A tryptophan on one of the target's helices was the most distinctive residue of this site, lying among other aromatic side chains and near a loop arginine. The target was a histidine kinase/HSP90-like ATPase domain-containing protein from Pseudoalteromonas, possibly a single domain of it, and the binder was a nanobody (VHH) of 118 residues. All structures and effects on binding were computed with a structure prediction model, not measured.

Target sequence: MSLFHSPFLTRPHFLYWLIQSQLKALSYLIAERDIQMSFDLSRYQVWLPSATAKIVIGNLIRNAMQHTFCGTIEIHQHQDLITIKKTESIDNLAPQIDTLGYGLGLKLVEQLCQQLNWQCHIEFVKGGCCASVYLCKH

Starting nanobody: QVKLEESGGGLVQAGGSLRLSCAASGSTISDYDVGWFRQAPGKEREFVADITSSGDDTYYADSVKGRFTIYRDNYKNTVYLQMNSLKPEDTAVYYCNAPNVSRLEFYWGQGTQVTVSS

The predicted pose of the binder on its target:
Amino acid sequence: MSLFHSPFLTRPHFLYWLIQSQLKALSYLIAERDIQMSFDLSRYQVWLPSATAKIVIGNLIRNAMQHTFCGTIEIHQHQDLITIKKTESIDNLAPQIDTLGYGLGLKLVEQLCQQLNWQCHIEFVKGGCCASVYLCKH
Amino acid sequence: QVKLEESGGGLVQAGGSLRLSCAASGSTISDYDVGWFRQAPGKEREFVADITSSGDDTYYADSVKGRFTIYRDNYKNTVYLQMNSLKPEDTAVYYCNAPNVSRLEFYWGQGTQVTVSS
Repeated sequence: MSLFHSPFLTRPHFLYWLIQSQLKALSYLIAERDIQMSFDLSRYQVWLPSATAKIVIGNLIRNAMQHTFCGTIEIHQHQDLITIKKTESIDNLAPQIDTLGYGLGLKLVEQLCQQLNWQCHIEFVKGGCCASVYLCKH
Repeated sequence: QVKLEESGGGLVQAGGSLRLSCAASGSTISDYDVGWFRQAPGKEREFVADITSSGDDTYYADSVKGRFTIYRDNYKNTVYLQMNSLKPEDTAVYYCNAPNVSRLEFYWGQGTQVTVSS
């Protein structure tokens, strides 16, 4: 099997534009909620499989938006690292942040990252979660 | 409501030049990063160039670097793409995009056709 027929054919992407496209597609999920968004994004070009990259980035953003009822979502991108930190308000009586749906969504991300040899780290903290993905082979 | 209108497309011979415009109405274009994308028939939309809201930084796809220049004229509320040394592979519909991620605002124009004949 030659390298030229790989299903993971990579293309140059600016992560800023990939993240922006997923934010546009998913922002309806928080339209009726008291959620503060914070962004720290930069232009950095990476070579990645377009469809899979959109799925990974989309699932990270979707999980944060779907499973934060009231609180904050922070999206940081530096070079090939994307970090999404979500924090639920301590006074919020909404469902807990580590619901079954949130955990299942992150499992898909972990499986895709393993397939792509991308590093994925998920850390549960007080009132929130921090998910990080390096979107290149290490 | 922000509306973006692209103009300046057309038919041009290989080696020629065109200047595309992305004019904004309903808001101030300087509040937005602006990018140009293009889509040829049967292909995926691809990044061409962008300029930050401050105007301090520009970025280009490798295929257009050195031939295309993106710049702002905030007085005219417009972002331009100067396209020089055009090639047949530059033939596409060109779209401008104006996101403001901090405001979760994302706008696209309707597109302008560029056709480069050999």

Residues were numbered sequentially along each chain, without an antibody numbering scheme. In the starting model, the target's W17 was surrounded by the binder's F37 and F47 (framework), D50 (CDR2), and N97 and P99 (CDR3). The binder's D33 and D50 paired with the target's R43, while CDR3 extended toward the target's L23, K24, S27 and F39. Each new design was made from, and compared with, the best one so far, called the working design.

## Design 1: Y59M

The predicted effect of Y59M, in CDR2, was negative. The tyrosine had rested against the target's F14 and R43, where a flat ring can meet both an aromatic neighbour and a guanidinium group. Flexible methionine probably matched these surfaces less well, although the variant could not be placed reliably enough to tell.

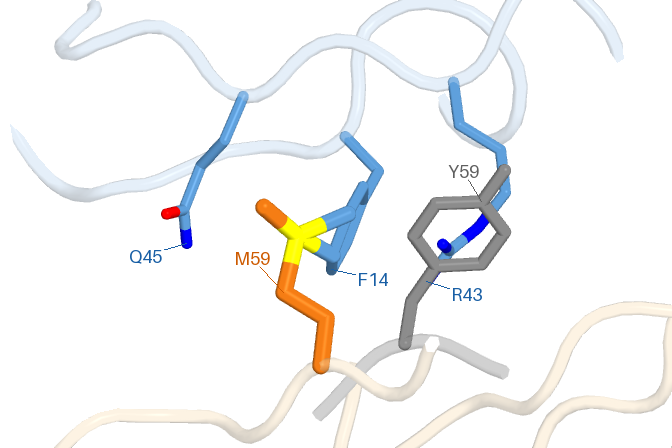
Y59M beside the target's F14, R43 and Q45, with the old side chain in gray, the new one in orange and target residues in blue. In every panel, a dashed line is a polar contact in that particular model; some don't hold up in repeat predictions, and the text doesn't count them.

## Design 2: D33H

With D33H in CDR1, the nanobody was predicted to bind far worse. The aspartate had formed a hydrogen bond with the target's Y16 and a salt bridge with R43. Histidine is bulkier and carries no negative charge, so loss of the ion pair was a likely cause. No dependable pose emerged.

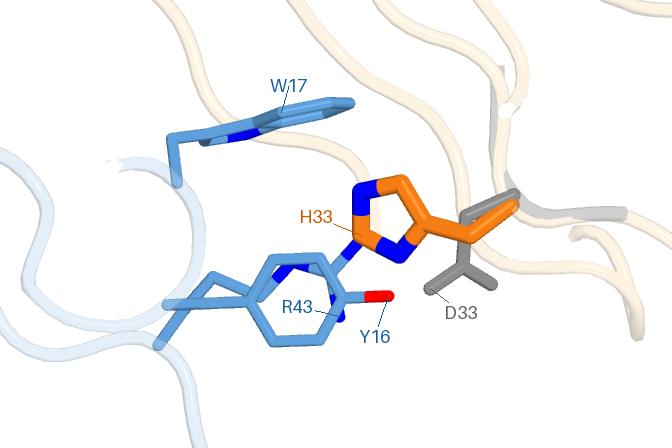
D33H laid onto the earlier design's pose, with the target's Y16, W17 and R43.

## Design 3: G35R and D50W

Combining G35R in CDR1 with D50W in CDR2 had a strongly negative predicted effect. G35 had only grazed the target's W17, whereas D50 had lain against it, hydrogen-bonded to it and formed a salt bridge with R43. Two large side chains may have crowded W17 while upsetting the charge balance near R43. The pose was uncertain, and the swaps' separate contributions were unknown.

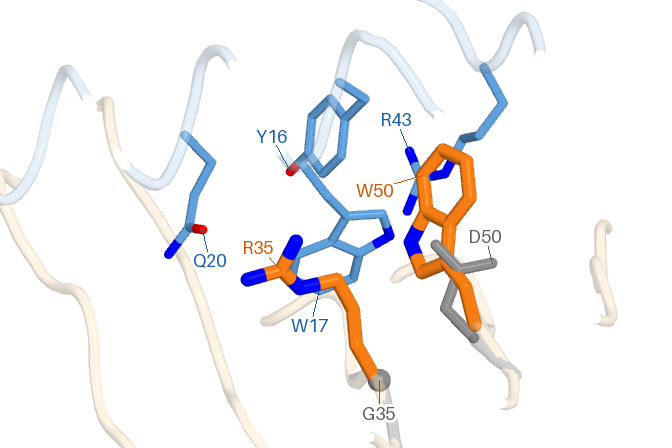
G35R and D50W laid onto the earlier design's pose, near the target's Y16, W17, Q20 and R43.

## Design 4: D50N and N97S

The design carrying D50N and the CDR3 swap N97S was predicted to bind much worse. Both original residues had touched the target's W17. Asparagine keeps the shape of aspartate but cannot form its salt bridge with R43, and serine at 97 offers W17 less surface. Either change could have accounted for the result, and the model settled on no clear arrangement.

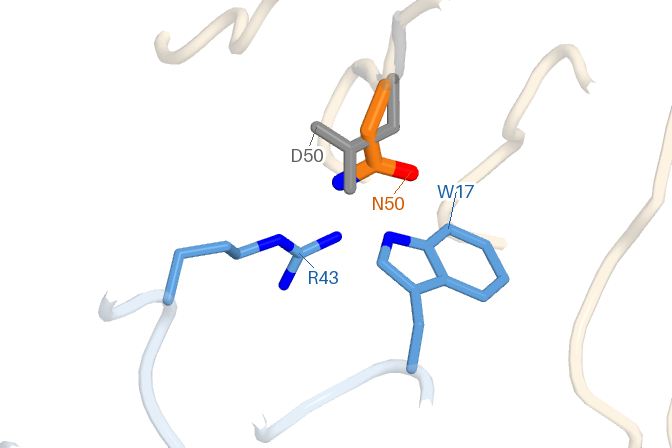
D50N laid onto the earlier design's pose, with the target's W17 and R43.

## Design 5: N97T

N97T alone had a large negative predicted effect. Asparagine had presented a flat amide beside the target's W17, while threonine branches close to the backbone and has a shorter polar reach. The new contacts could not be assigned, but the result suggested that being small and polar was not enough at this position.

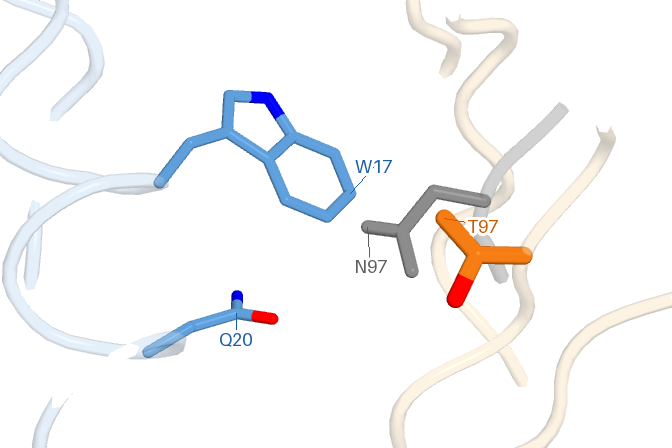
N97T beside the target's W17 and Q20.

## Design 6: Y59R

After Y59R, the binder was predicted to bind far worse. The swap replaced the ring that had met the target's F14 and R43 with a positive side chain, which R43 could have repelled. No trustworthy pose was obtained, but as with methionine, the outcome was consistent with a preference for tyrosine's ring.

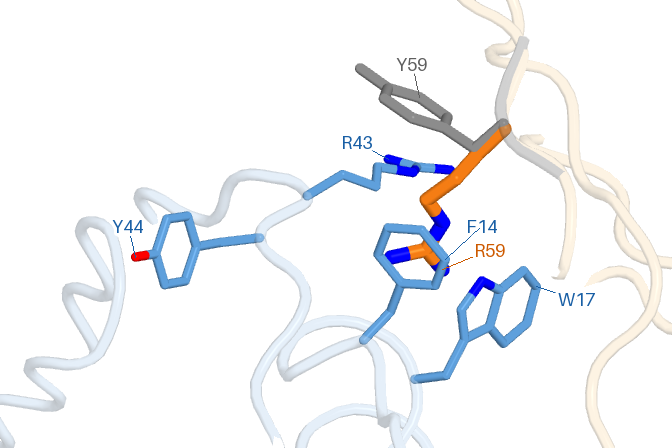
Y59R laid onto the earlier design's pose, with the target's F14, W17, R43 and Y44.

## Design 7: D50T and L104E

For D50T together with L104E in CDR3, the predicted effect was strongly negative. Threonine removed the carboxylate that had engaged the target's W17 and R43, and glutamate put a charge where leucine had touched S27. The complex was too uncertain to interpret further. Every design altering D50 had fared badly, but each had also carried a second swap.

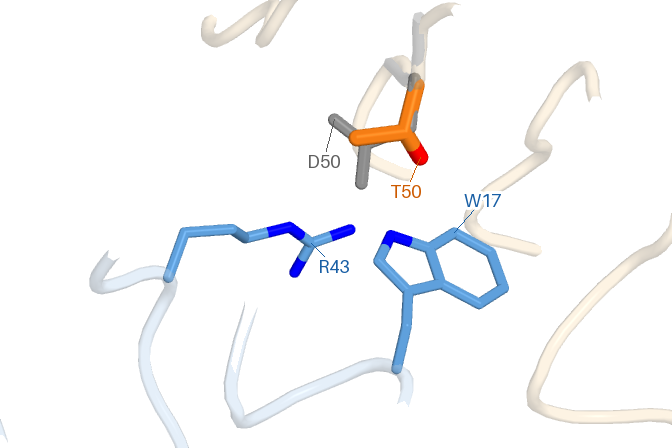
D50T laid onto the earlier design's pose, beside the target's W17 and R43.

## Design 8: V101L

The CDR3 swap V101L gave a nanobody predicted to bind far better. Valine had nestled against the target's Y16 and F39, and leucine kept those contacts while also reaching Q20. The extra carbon probably filled the largely hydrophobic space between helix and strand more completely. This became the working design, in which the binder's N97 also hydrogen-bonded to Q20 and L104 lay against F39.

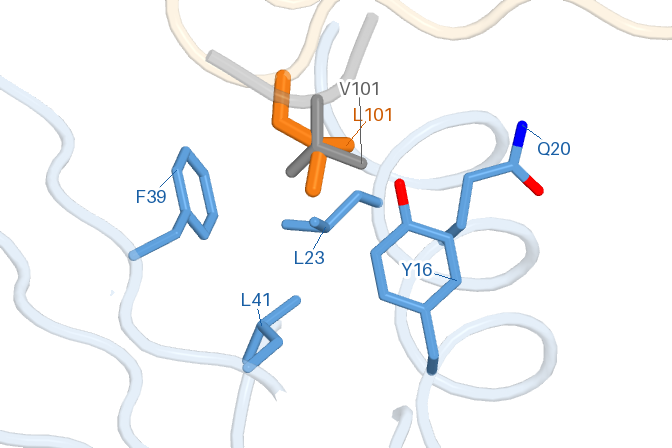
V101L among the target's Y16, Q20, L23, F39 and L41.

## Design 9: Y59L and P99E

Y59L was paired with P99E in CDR3, and the predicted effect was strongly negative. Leucine removed the ring facing the target's F14 and R43. Glutamate brought a charge to the spot where compact proline had sat against W17 and Q20. Both changes were plausible liabilities, and with no well-defined pose, neither could be singled out.

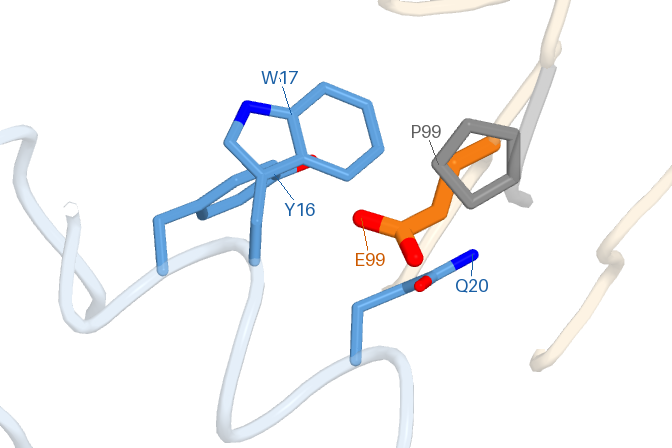
P99E laid onto the earlier design's pose, with the target's Y16, W17 and Q20.

## Design 10: N97R and P99F

With N97R and P99F, the design was predicted to bind much worse. R97 preserved the contact with the target's W17 and the hydrogen bond to Q20, while F99 touched Y16 and Q20 but no longer W17. Elsewhere, the binder's D50 lost both its hydrogen bond and its packing with W17, though it gained packing against R43, and Y59 lost contact with F14. The added bulk appeared to have disturbed the fit around the tryptophan.

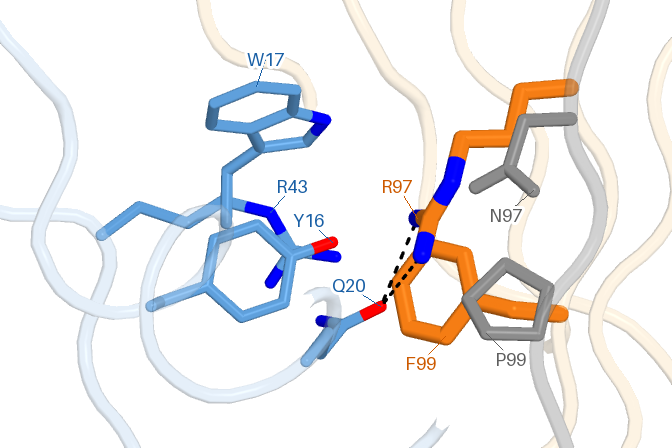
P99F and N97R near the target's Y16, W17, Q20 and R43.

## Design 11: F106Q

F106Q, in CDR3, had a negative predicted effect. Phenylalanine had covered the target's Q20, L23 and K24 along the helix. Glutamine still touched Q20 and K24 and made a hydrogen bond to Q20, but it gave up L23. The binder's N97 lost its own bond to Q20, while D62 gained one to the target's Q45. The new polar contacts apparently did not make up for what was lost.

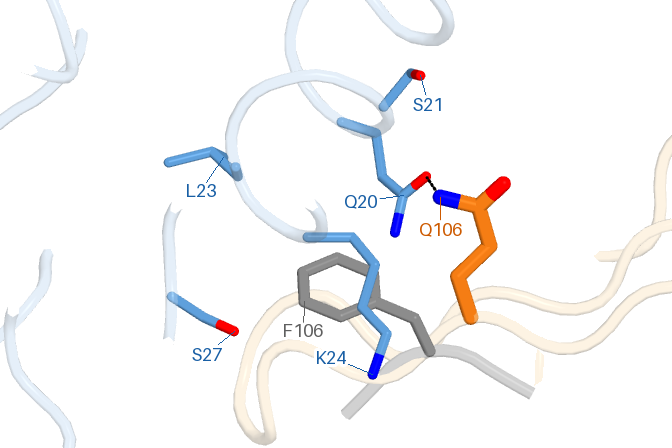
F106Q beside the target's Q20, S21, L23, K24 and S27.

## Design 12: V34A

The predicted effect of V34A, in CDR1, was essentially neutral. Valine had only brushed the target's W17, and alanine made no consistent contact with the target. The binder's Y59 also lost its contact with F14, at no evident cost. Position 34 seemed to contribute little directly, and the swap was not retained.

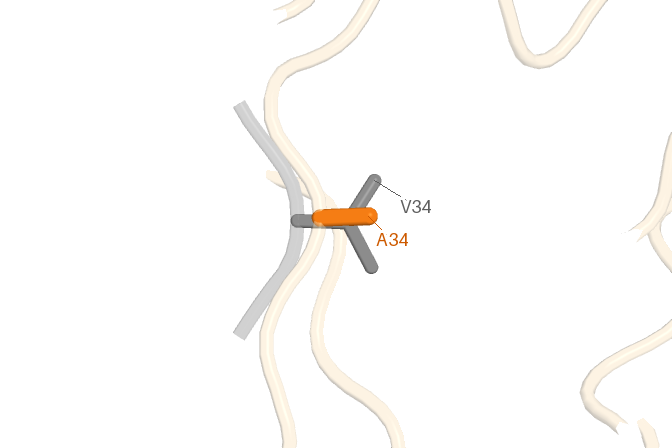
V34A, with no target residue close enough to be drawn.

## Design 13: L104D

Introducing L104D gave a design predicted to bind far worse. In the working design, this leucine had leaned on the target's F39. Aspartate is shorter and charged, and is costly to strip of water beside a hydrophobic ring. That was a reasonable explanation, though the pose remained unresolved, and it also fitted the earlier design containing L104E.

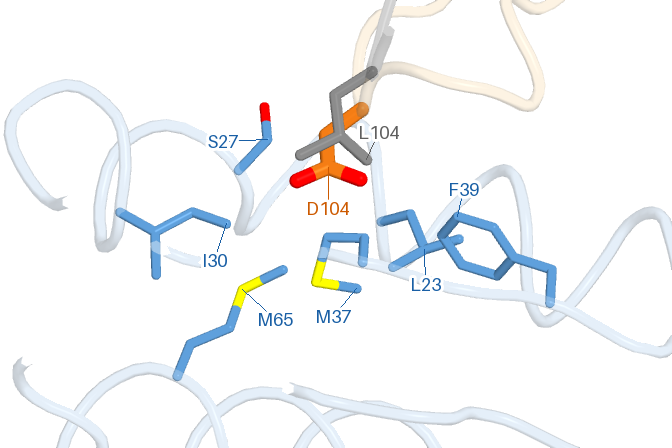
L104D laid onto the earlier design's pose, with the target's L23, S27, I30, M37, F39 and M65.

## Design 14: S102K

S102K, in CDR3, left predicted binding about the same. Neither serine nor lysine engaged the target persistently, so the position probably faced solvent and had room for a long, charged side chain. The working design kept its serine.

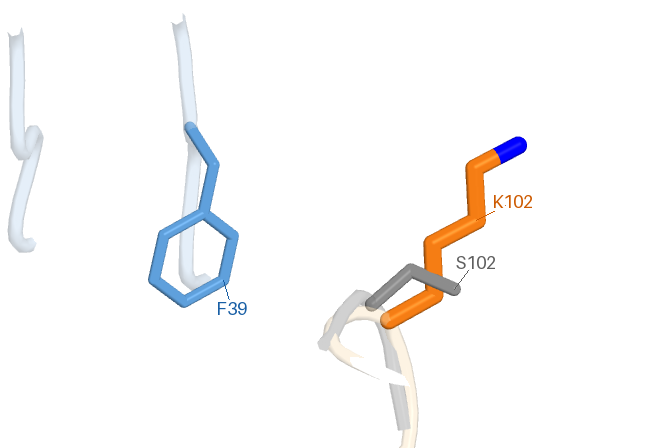
S102K near the target's F39.

## Design 15: P99S and L101I

Together, P99S and L101I had a positive predicted effect. Serine stayed against the target's W17 and formed a hydrogen bond to Q20, which proline had merely touched. Isoleucine kept the contacts with Y16, Q20 and F39 and added L41, and the binder's L104 gained a contact with L23. The gain could have come from the hydrogen bond, the closer hydrophobic fit or both. Both swaps were carried into the new working design.

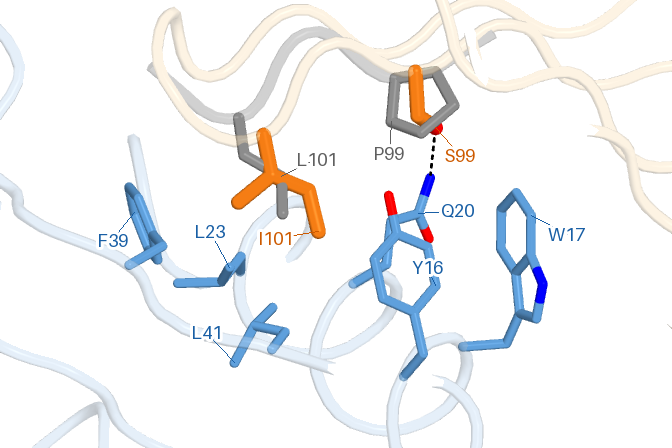
L101I and P99S among the target's Y16, W17, Q20, L23, F39 and L41.

## Design 16: Y59R and I101F

The combination of Y59R and I101F was predicted to bind far worse. Y59 had again been facing the target's F14 and R43, and I101 had fitted among Y16, Q20, F39 and L41. Phenylalanine may have been too large for that space, but no reliable pose was available. Because Y59R had already been strongly unfavorable alone, this design said little about I101F itself.

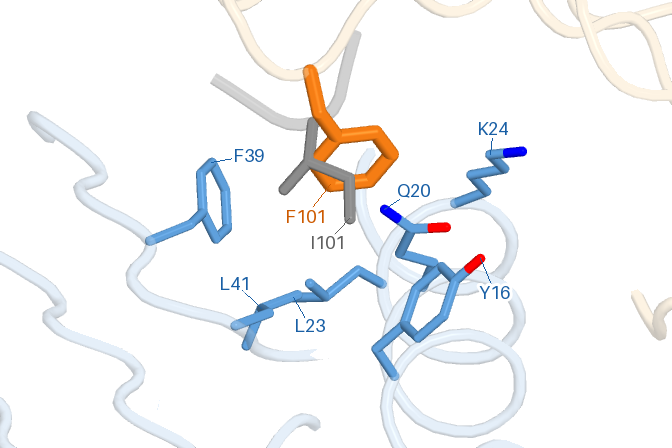
I101F beside the target's Y16, Q20, L23, K24, F39 and L41.

## Design 17: F106D

For F106D, the predicted effect was negative. Of phenylalanine's contacts with the target's Q20, L23 and K24, aspartate kept only K24, and it formed no salt bridge there. The binder's N97 and S99 lost their hydrogen bonds to Q20, and the framework residue W108 lost contact with K24. As with F106Q, the ring appeared both to cover L23 and to support the neighbouring bonds to Q20.

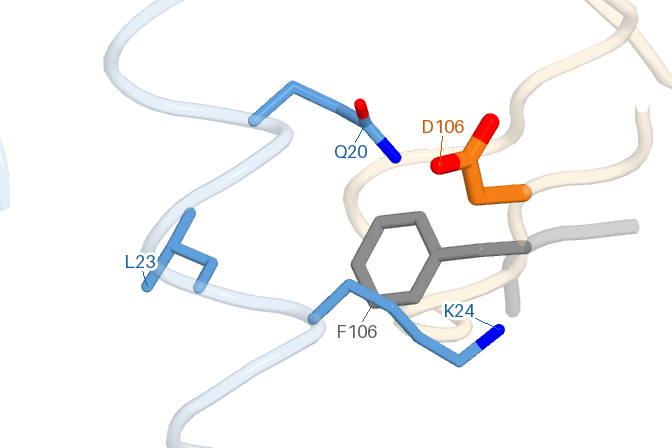
F106D beside the target's Q20, L23 and K24.

## The resulting nanobody

The best design overall was design 15, which differed from the start by P99S and V101I, the latter reached by way of leucine. It was predicted to bind far better than the starting nanobody, and its interface was modelled with moderate confidence.

Final nanobody: QVKLEESGGGLVQAGGSLRLSCAASGSTISDYDVGWFRQAPGKEREFVADITSSGDDTYYADSVKGRFTIYRDNYKNTVYLQMNSLKPEDTAVYYCNASNISRLEFYWGQGTQVTVSS

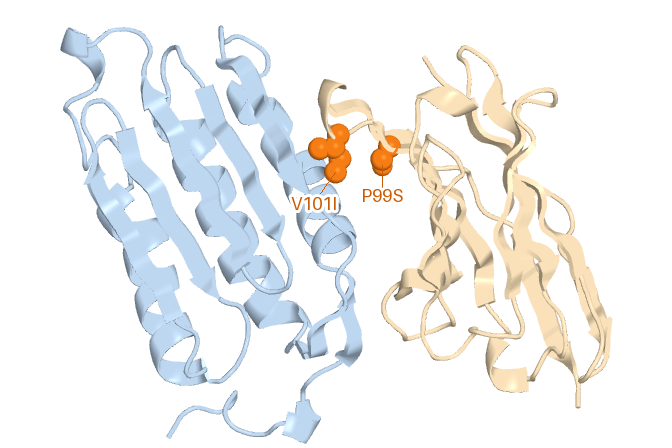
The final complex, with the target in pale blue, the binder in pale orange and the side chains that differ from the start as orange spheres.

## What the predictions favored

The predictions favored a close fit around the target's W17, supplied by the binder's F37, F47, D50, N97 and S99. Asparagine was preferred at 97, and a small side chain suited 99, with both able to hydrogen-bond to the target's Q20. Around the target's R43, they favored tyrosine at binder position 59 and aspartates at 33 and 50, although D50 was never changed alone. The framework's E46 added a salt bridge to the target's R11, which was not tested.

Along CDR3, the predictions favored hydrophobic side chains: leucine or isoleucine at 101 against the target's Y16 and F39, leucine at 104 against L23 and F39, and phenylalanine at 106 across Q20, L23 and K24. Positions 34 and 102 tolerated the swaps tried. The changes to avoid were added bulk around W17, loss of negative charge or added positive charge near R43, and polar or acidic replacements at 104 and 106.